# Nanobody substitutions at the surface of an actinomycete nucleic acid-binding protein

Target sequence: MGAARYDLPEPDAFTRPYWAAAAEGRLLIRRCADCGRAHHYPREFCPYCWSERVGWEEASGRATLYTWSTVHRNDLPPFGERTPYTAAVVDLAEGPRMMTQVVECAEAELAAGMPLRVTFREGNPVFGPEGESRS

Starting nanobody (VHH): QVQLVESGGGMVQPGGSLRLSCAASGFTFDENVDSWVRRAPGKGPEWVSDIFSIGNPTWYADSVKGRFTISRDNAKNTLYLQMNSLKPEDTALYYCARLEIGGFSFTLHWGQGTQVTVSS

Predicted starting complex, target first:
């Protein structure tokens, strides 16, 4: 079975600003003008108060690790070429929860609540340890 | 193509319980966020609960917290909403939704909804 693209549909007009910012190394979130809460995945309405008055905001890129799972096998291209990897849920400093990957961190060093900073791989936001020294 | 089918709606008296189910079929990614969204008569959509595919973290709207419980069974590819202590204001058409996170897209799939009516 040859390679197949399972994860590369064309960005629609609604999500285009999010992905354009990601390509520039910026993580966007949505902020509700009525209740003041933010959410991550783009939606037409605020998921908390269903207001239509939501706009784009650049997130700080800081997060904490909520939970994770190390994926040792993934038969879908291109993910099979990237195993093992750490799939994770993080809490952004702005409040929203986000599903992502943790990079540049050994599995044994992962801990709930550890500080993380966003980085970008192939236009996708992923997270690594904040302030970890490599020396 | 993902298809979502809700079931388990019906009429109950205040204080009663219902359990909604949402069966997912078709191709889907492993990374997703499942939601229950309700639309009461004359109102816009209200997101009532989310559950993440990794570790199953949950979120609930204040209006349902403590009364509703979202869960999923990955082996059956089925999402559930246990609704307890139902009130007349919970009357709505309840949709399940799956936000698939794949590559460069967020794709939101909707079911057709199941009616919940809470009245004496």
């Amino acid at each position: 079975m040859g390679a197949a693209r399972y994860d590369l549909p064309e960005p629609d007009a609604f999500t285009r600003p999010y992905w354009a910012a990601a390509a520039e190394g910026r993580l966007l979130i949505r902020r509700c003008a009525d209740c003041g809460r933010a959410h991550h995945y783009p939606r037409e309405f605020c998921p908390y108060c269903w207001s239509e008055r939501v706009g784009w905001e650049e997130a700080s890129g800081r997060a904490t690790l909520y939970t994770w799972s190390t994926v040792h096998r993934n038969d879908l291209p291109p993910f099979g070429e990237r195993t093992p990897y750490t799939a994770a849920v993080v809490d952004l400093a702005e409040g929203p929860r986000m599903m992502t990957q943790v990079v540049e961190c050994a599995e044994a060093e992962l801990a709930a609540g550890m500080p993380l900073r966003v980085t970008f791989r192939e236009g996708n936001p992923v997270f690594g340890p904040e302030g970890e020294s490599r020396s | 193509q993902v298809q979502l089918v809700e079931s388990g709606g019906g009429m109950v008296q205040p204080g009663g319980s219902l359990r909604l189910s949402c069966a997912a079929s078709g191709f889907t990614f492993d990374e997703n966020v499942d939601s229950w969204v309700r639309r009461a008569p004359g109102k816009g959509p209200e997101w009532v609960s989310d559950i993440f595919s990794i570790g199953n973290p949950t979120w609930y709207a204040d209006s349902v917290k403590g009364r509703f419980t979202i869960s999923r069974d990955n082996a059956k590819n089925t999402l559930y909403l246990q609704m307890n202590s139902l009130k007349p204001e919970d009357t709505a058409l309840y949709y399940c939704a799956r936000l698939e996170i794949g590559g460069f897209s967020f794709t939101l799939h909707w079911g057709q909804g199941t009616q919940v009516t809470v009245s004496s």

The target is a nucleic acid-binding protein from Actinomycetes, or possibly one domain of it. The binder's CDR3 loop lies against an aromatic patch around target Tyr18, Trp19 and Tyr41. CDR2 covers a strand surface bearing target Ala87, Val89 and Met99, while CDR1 reaches target Leu76.

All structures and binding outcomes here come from computation rather than experiment. Numbering is sequential along each chain and follows no antibody scheme. Substitutions are always in the binder, and each candidate is built on and compared with the current lead, initially the starting nanobody.

## F27Y+S53D+L99Y

The F27Y+S53D+L99Y variant is predicted to bind far worse. In the lead, binder Phe27 rests on target Leu76, binder Leu99 on target Tyr41, and binder Ser53 grazes target Met99. Added polar groups may suit these largely nonpolar contacts poorly, but no reliable pose emerges.

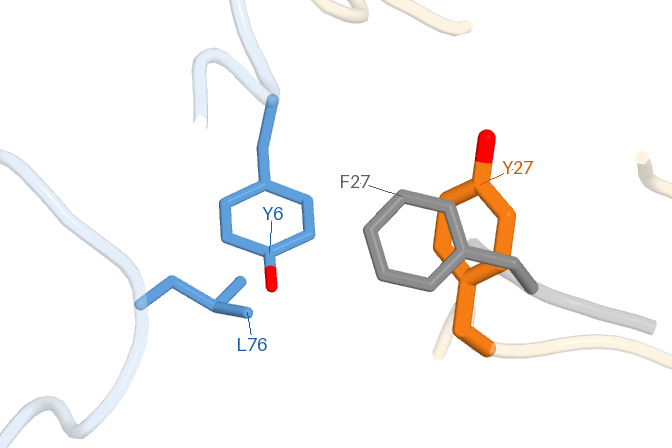
F27Y is overlaid on the lead's pose near target Tyr6 and Leu76, with the old side chain gray, the new one orange and target residues blue. Each close-up shows one of several predicted models, with close polar atoms joined by dashes; the text goes by what most predictions agree on, which may be fewer bonds.

## I54M+F106M

I54M+F106M diminishes predicted binding. Binder Ile54 covers target Ala87, Val89 and Met99, while binder Phe106 sits in the aromatic patch. Flexible methionines may fit less snugly than a branched chain and a ring, although the candidate's placement is uncertain.

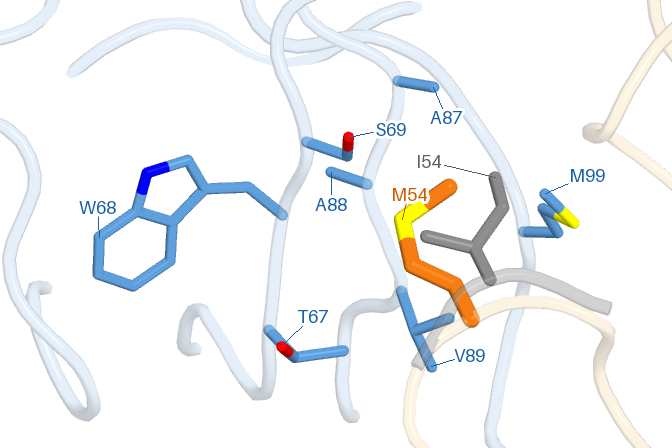
I54M is shown among target Trp68, Ala87, Val89 and Met99.

## P57Y+W59L+G102Y

P57Y+W59L+G102Y is expected to impair binding. Binder Pro57 and Trp59 lie against target Tyr66 and Tyr48, respectively, and binder Gly102 skims target Asp7. Lost ring packing or added bulk could be responsible, but there is no dependable pose to distinguish them.

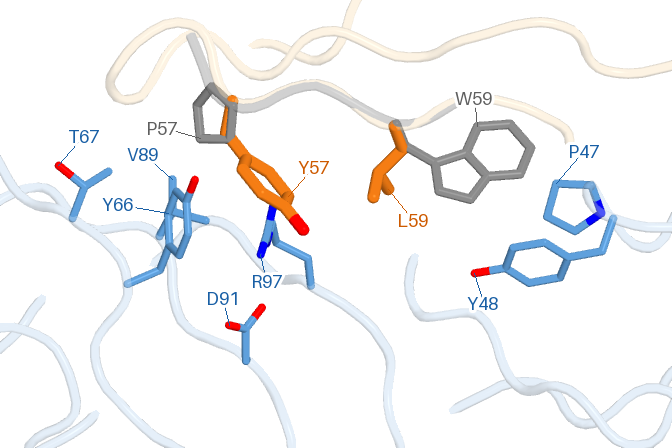
P57Y and W59L are overlaid on the lead's pose near target Tyr48 and Tyr66.

## N32Y+G103E

In silico, N32Y+G103E should raise affinity. Binder position 32 only brushes target Met99 before and after. Binder Glu103 keeps glycine's marginal contact with target Asn124 but not with Asp7, and binder framework Trp47 gains packing against target Phe45. These small changes do not clearly explain the gain. The candidate becomes the current lead.

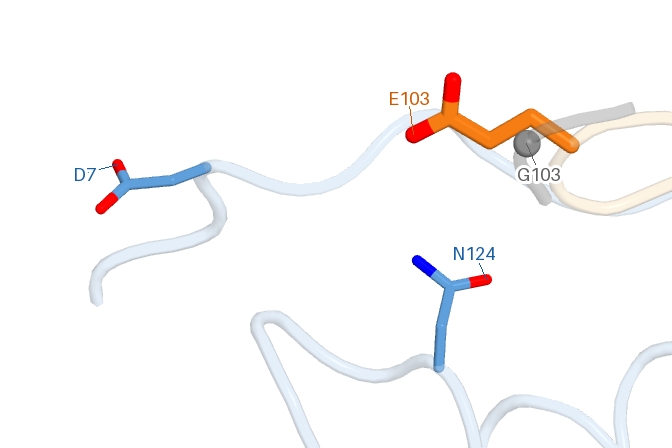
G103E is shown beside target Asp7 and Asn124.

## E31M+F106V

Computed affinity following E31M+F106V turns out much lower. Binder Glu31 lies against target Met99 in the lead, and binder Phe106 against target Tyr18, Trp19, Tyr41 and Pro42. Valine is probably too small to span that patch, though the candidate cannot be placed reliably.

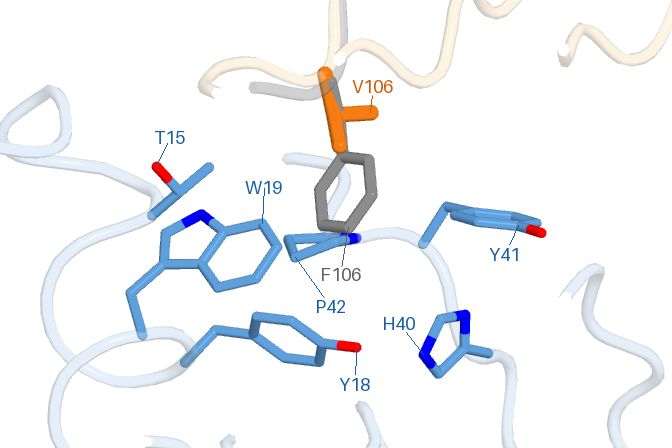
F106V is overlaid on the lead's pose among target Tyr18, Trp19 and Tyr41.

## F52Y+I54V

The F52Y+I54V variant is predicted to bind better. In CDR2, Tyr52 retains phenylalanine's contacts with target Val89, Arg97 and Met99. Binder Val54 keeps target Ala87 and Met99 and adds Trp68, Ala88 and Val89, suggesting that the shorter branch seats closer to the strands. Binder Phe104 loses a backbone hydrogen bond to target Trp19 but gains packing with target Asn124. Both substitutions are carried forward.

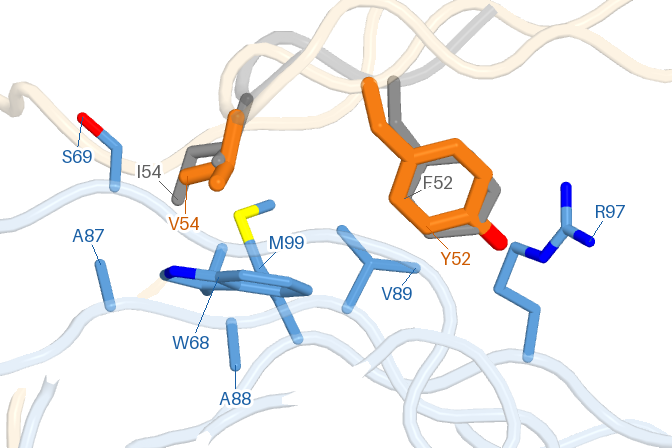
F52Y and I54V are shown against target Trp68, Ala87, Val89, Arg97 and Met99.

## Y52P+P57I

Y52P+P57I sharply diminishes modelled binding, leaving no trustworthy pose. It removes the binder ring that covers target Val89, Arg97 and Met99, and the proline that meets target Tyr66, Thr67 and Val89. Relocating a proline may also distort CDR2.

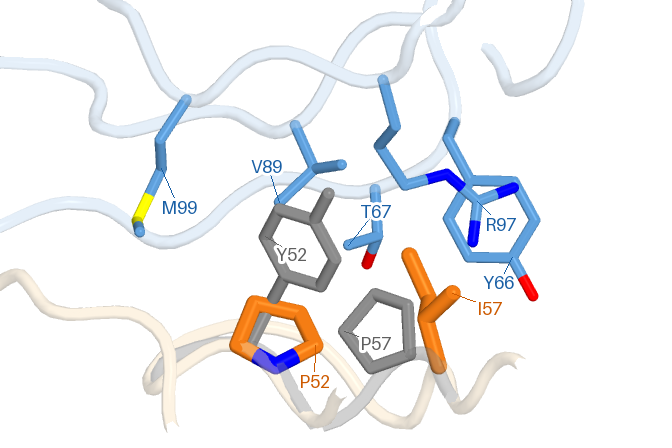
Y52P and P57I are overlaid on the lead's pose near target Tyr66, Val89 and Arg97.

## F29M+Y32W+F106W

F29M+Y32W+F106W is expected to impair binding severely. Binder Trp106 holds the aromatic patch and adds target His40, but binder positions 29 and 32 lose touch with target Leu76 and Met99. The pose shifts, breaking the hydrogen bond from binder Glu31 to target Tyr85 and CDR2 contacts with target Trp68 and Arg97. Disruption of CDR1 is a plausible cause.

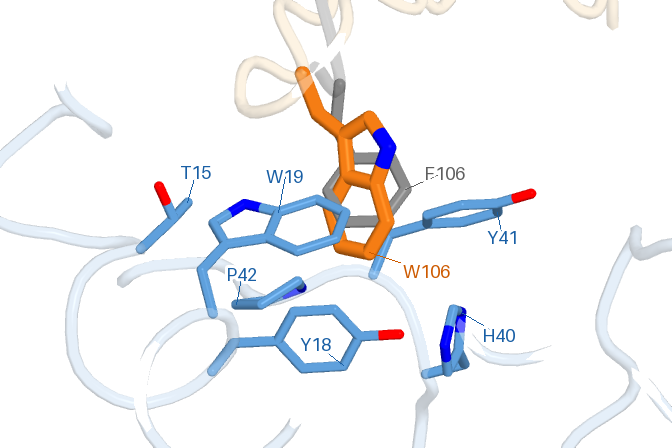
F106W is shown among target Tyr18, Trp19, His40 and Tyr41.

## V33L+F106I

In silico, V33L+F106I should lower affinity greatly. Binder Val33 lightly touches target Tyr41 and Met99, where leucine may crowd, and binder Ile106 offers the aromatic patch no flat ring. Without a reliable pose, both explanations remain tentative.

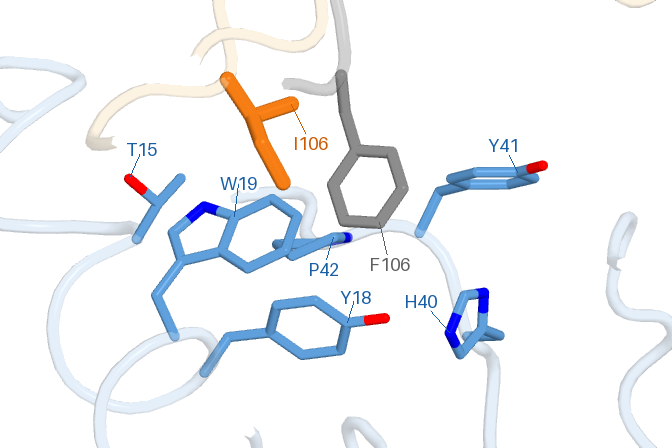
F106I is shown beside target Trp19, Tyr41 and Pro42.

## S53D+F104E

Predicted affinity following S53D+F104E is far lower, and the pose is unresolved. In the lead, binder Ser53 borders target Met99, and binder Phe104 contacts target Leu8, Trp19, Gly123 and Asn124. Burying carboxylates beside the nonpolar groups here is probably costly.

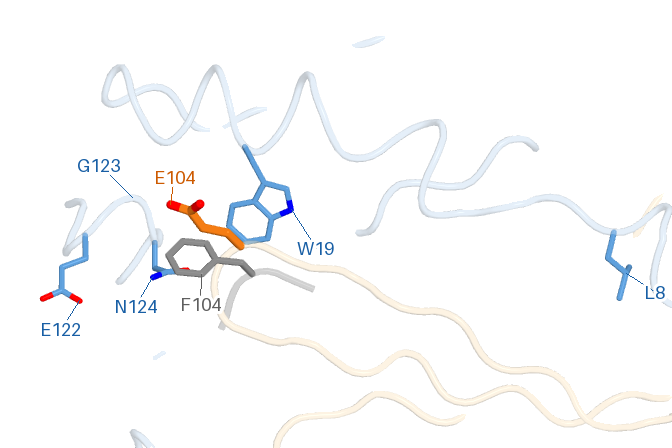
F104E is shown near target Leu8, Trp19 and Glu122.

## T58Q+E103L

The T58Q+E103L variant is predicted to bind about as well, and is not retained. In the current lead, binder Glu103 forms a salt bridge with target Arg82 and a hydrogen bond with target Asn124, whereas leucine merely grazes target Trp19 and Asn124. Binder position 58 stays at the fringe of target Arg97. The contacts do not explain why the losses are tolerated.

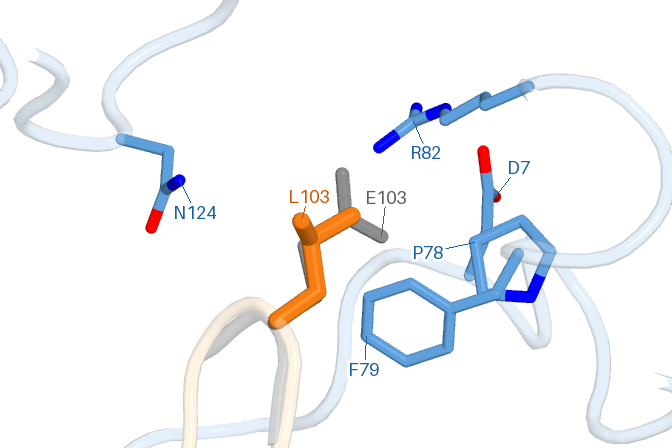
E103L is shown near target Arg82 and Asn124.

## E31R+F104I

E31R+F104I strongly diminishes computed binding. Binder Arg31 still meets target Met99 but lacks the hydrogen bond to target Tyr85. Binder Ile104 reduces the ring's broad packing to a light touch on target Trp19, and binder Phe29 leaves target Leu76. Losses in both loops may contribute.

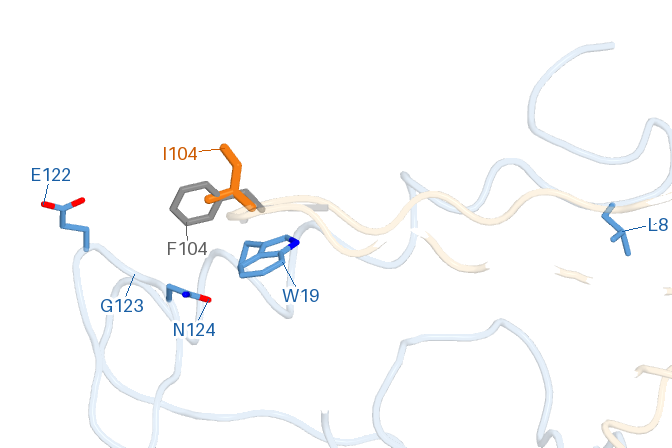
F104I is shown among target Leu8, Trp19 and Asn124.

## P57A+F104G

P57A+F104G is expected to make little difference to binding, so the lead stands. Binder Ala57 keeps target Tyr66 and Val89 while losing Thr67. Binder Gly104 trades ring packing for a backbone hydrogen bond to target Asn124, which may compensate for the missing side chain.

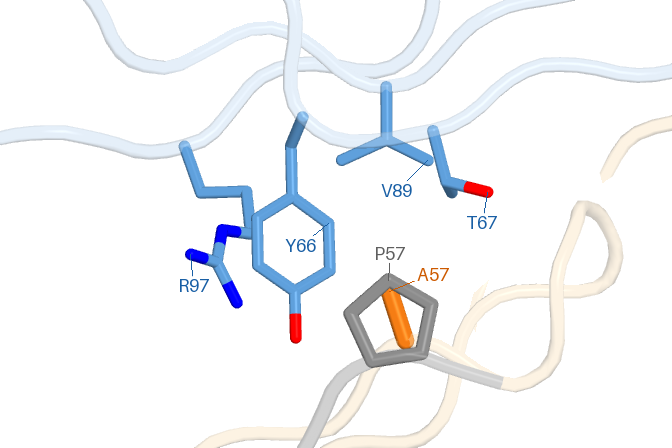
P57A is shown beside target Tyr66, Thr67 and Val89.

## E31R+I101F

In silico, E31R+I101F should lower affinity. Binder Phe101 meets target Tyr41 and Met99 as isoleucine does. Binder Arg31 rests on target Ala87, giving up target Met99 and the hydrogen bond to Tyr85. That loss may outweigh new framework contacts, including a salt bridge from binder Arg39 to target Asp7.

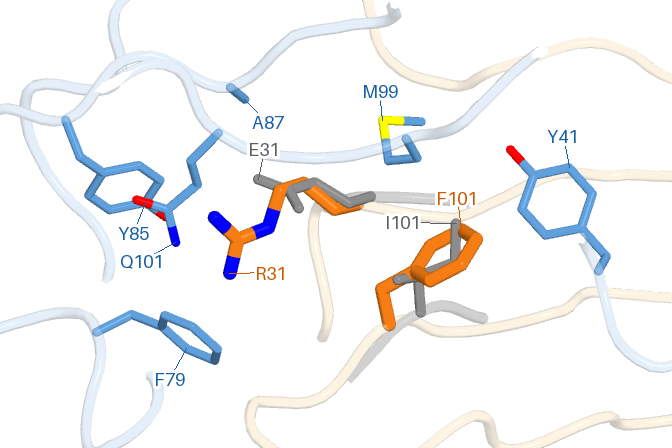
E31R and I101F are shown with target Tyr41, Tyr85, Ala87 and Met99.

## V54I+T58D

Modelled affinity following V54I+T58D turns out lower. Restoring binder Ile54 loses target Trp68, consistent with valine fitting better. Binder Asp58, like threonine, only skims target Arg97, so its charge may go uncompensated. A salt bridge gained between binder Asp50 and target Arg43 apparently does not offset these changes.

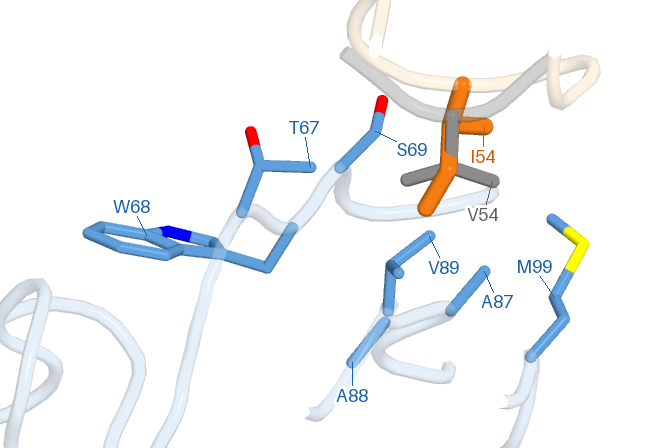
V54I is shown against target Trp68, Ala87 and Val89.

## V33Y+I101M

The V33Y+I101M variant is predicted to bind much worse. Binder Ile101 presses against target Tyr41 and Met99, with binder Val33 bordering the same pair. A bulky ring and a longer chain may overfill this shared space, though no dependable pose confirms it.

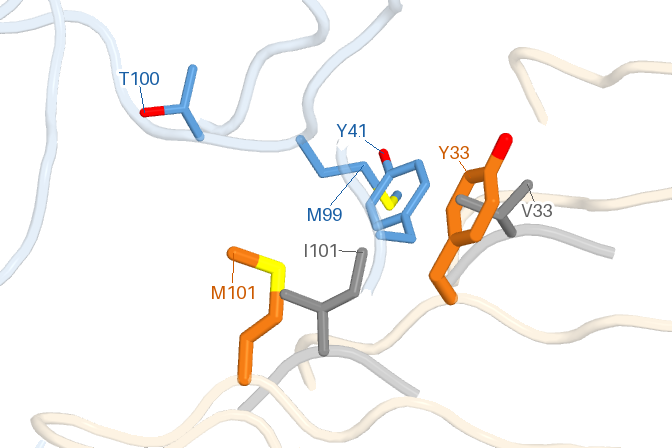
V33Y and I101M are shown beside target Tyr41 and Met99.

## F104W+F106W

Predicted binding is essentially unaffected by F104W+F106W, which is not carried forward. Binder Trp106 extends its coverage to target Thr15 and His40. Binder Trp104 keeps target Leu8, reaches Arg5 and hydrogen-bonds to the Glu122 backbone, but leaves target Trp19, Gly123 and Asn124. Gains and losses may cancel.

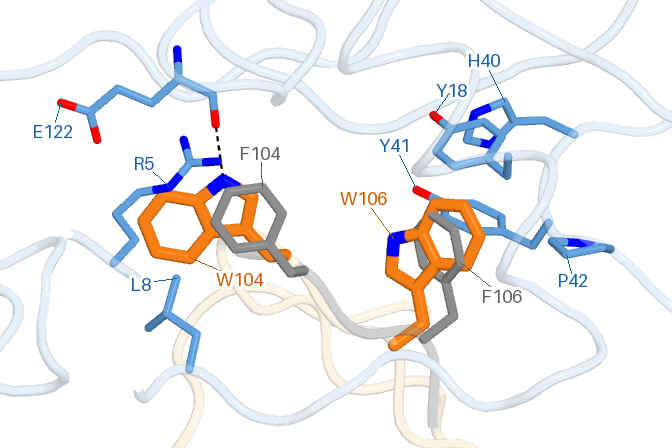
F104W and F106W are shown with target Arg5, Leu8, Tyr18, Tyr41 and Glu122.

## T28L+D30Y+L108E

T28L+D30Y+L108E is expected to improve binding. Binder Leu28 turns a glancing contact with target Leu76 into nonpolar packing. Where binder Asp30 only brushes target Arg73 and Asn74, tyrosine hydrogen-bonds to target Ser69 and lies against target Val71 and Ala87. Binder position 108, previously unengaged, forms a salt bridge with target Arg43. Each substitution may contribute, and all are retained.

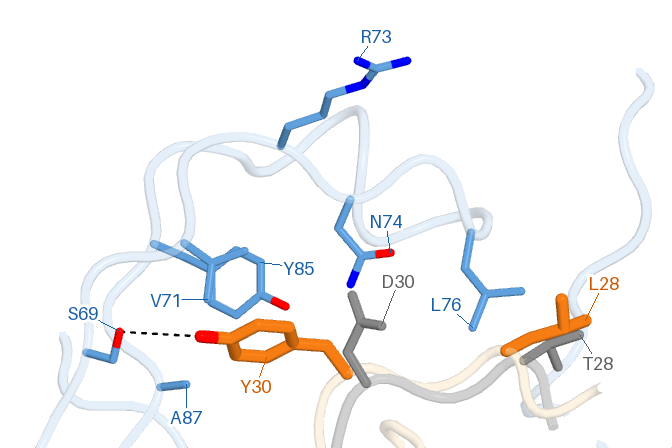
T28L and D30Y are shown near target Ser69, Val71, Leu76 and Ala87.

## The final design and what the target favors

The best design combines N32Y+G103E, F52Y+I54V and T28L+D30Y+L108E. It is predicted to bind far better than the starting nanobody, with a confidently modelled interface.

Final sequence: QVQLVESGGGMVQPGGSLRLSCAASGFLFYEYVDSWVRRAPGKGPEWVSDIYSVGNPTWYADSVKGRFTISRDNAKNTLYLQMNSLKPEDTALYYCARLEIGEFSFTEHWGQGTQVTVSS

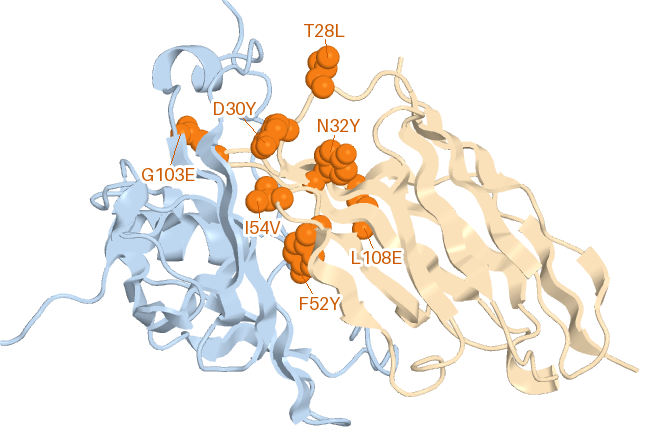
The final complex shows the target in pale blue and the binder in pale orange, with side chains that differ from the start as orange spheres.

Because substitutions come in groups, preferences at single positions are inferences. In CDR3, the predictions favor an aromatic ring at binder position 106 against target Tyr18, Trp19, Tyr41 and Pro42. Every candidate with methionine, valine or isoleucine there scores lower, while tryptophan is tolerated in one of its two combinations. Binder position 104 is more permissive: glycine and tryptophan appear in neutral candidates, although glutamate and isoleucine accompany large losses.

Over the target's strands, the predictions favor compact Val54 and aromatic Tyr52 in the binder, with proline or alanine at position 57. Beside target Tyr41 and Met99, they favor keeping the branched binder residues Val33 and Ile101. Around this core, they favor binder Leu28 and Phe29 on target Leu76, hydrogen bonds from binder Tyr30 and Glu31 to target Ser69 and Tyr85, and binder Glu108 opposite target Arg43. The salt bridge from binder Glu103 appears dispensable.

On the same computed evidence, the binder changes to avoid are loss of the ring at 106, larger side chains at 33, arginine or methionine at 31, proline at 52 and aspartate at 53.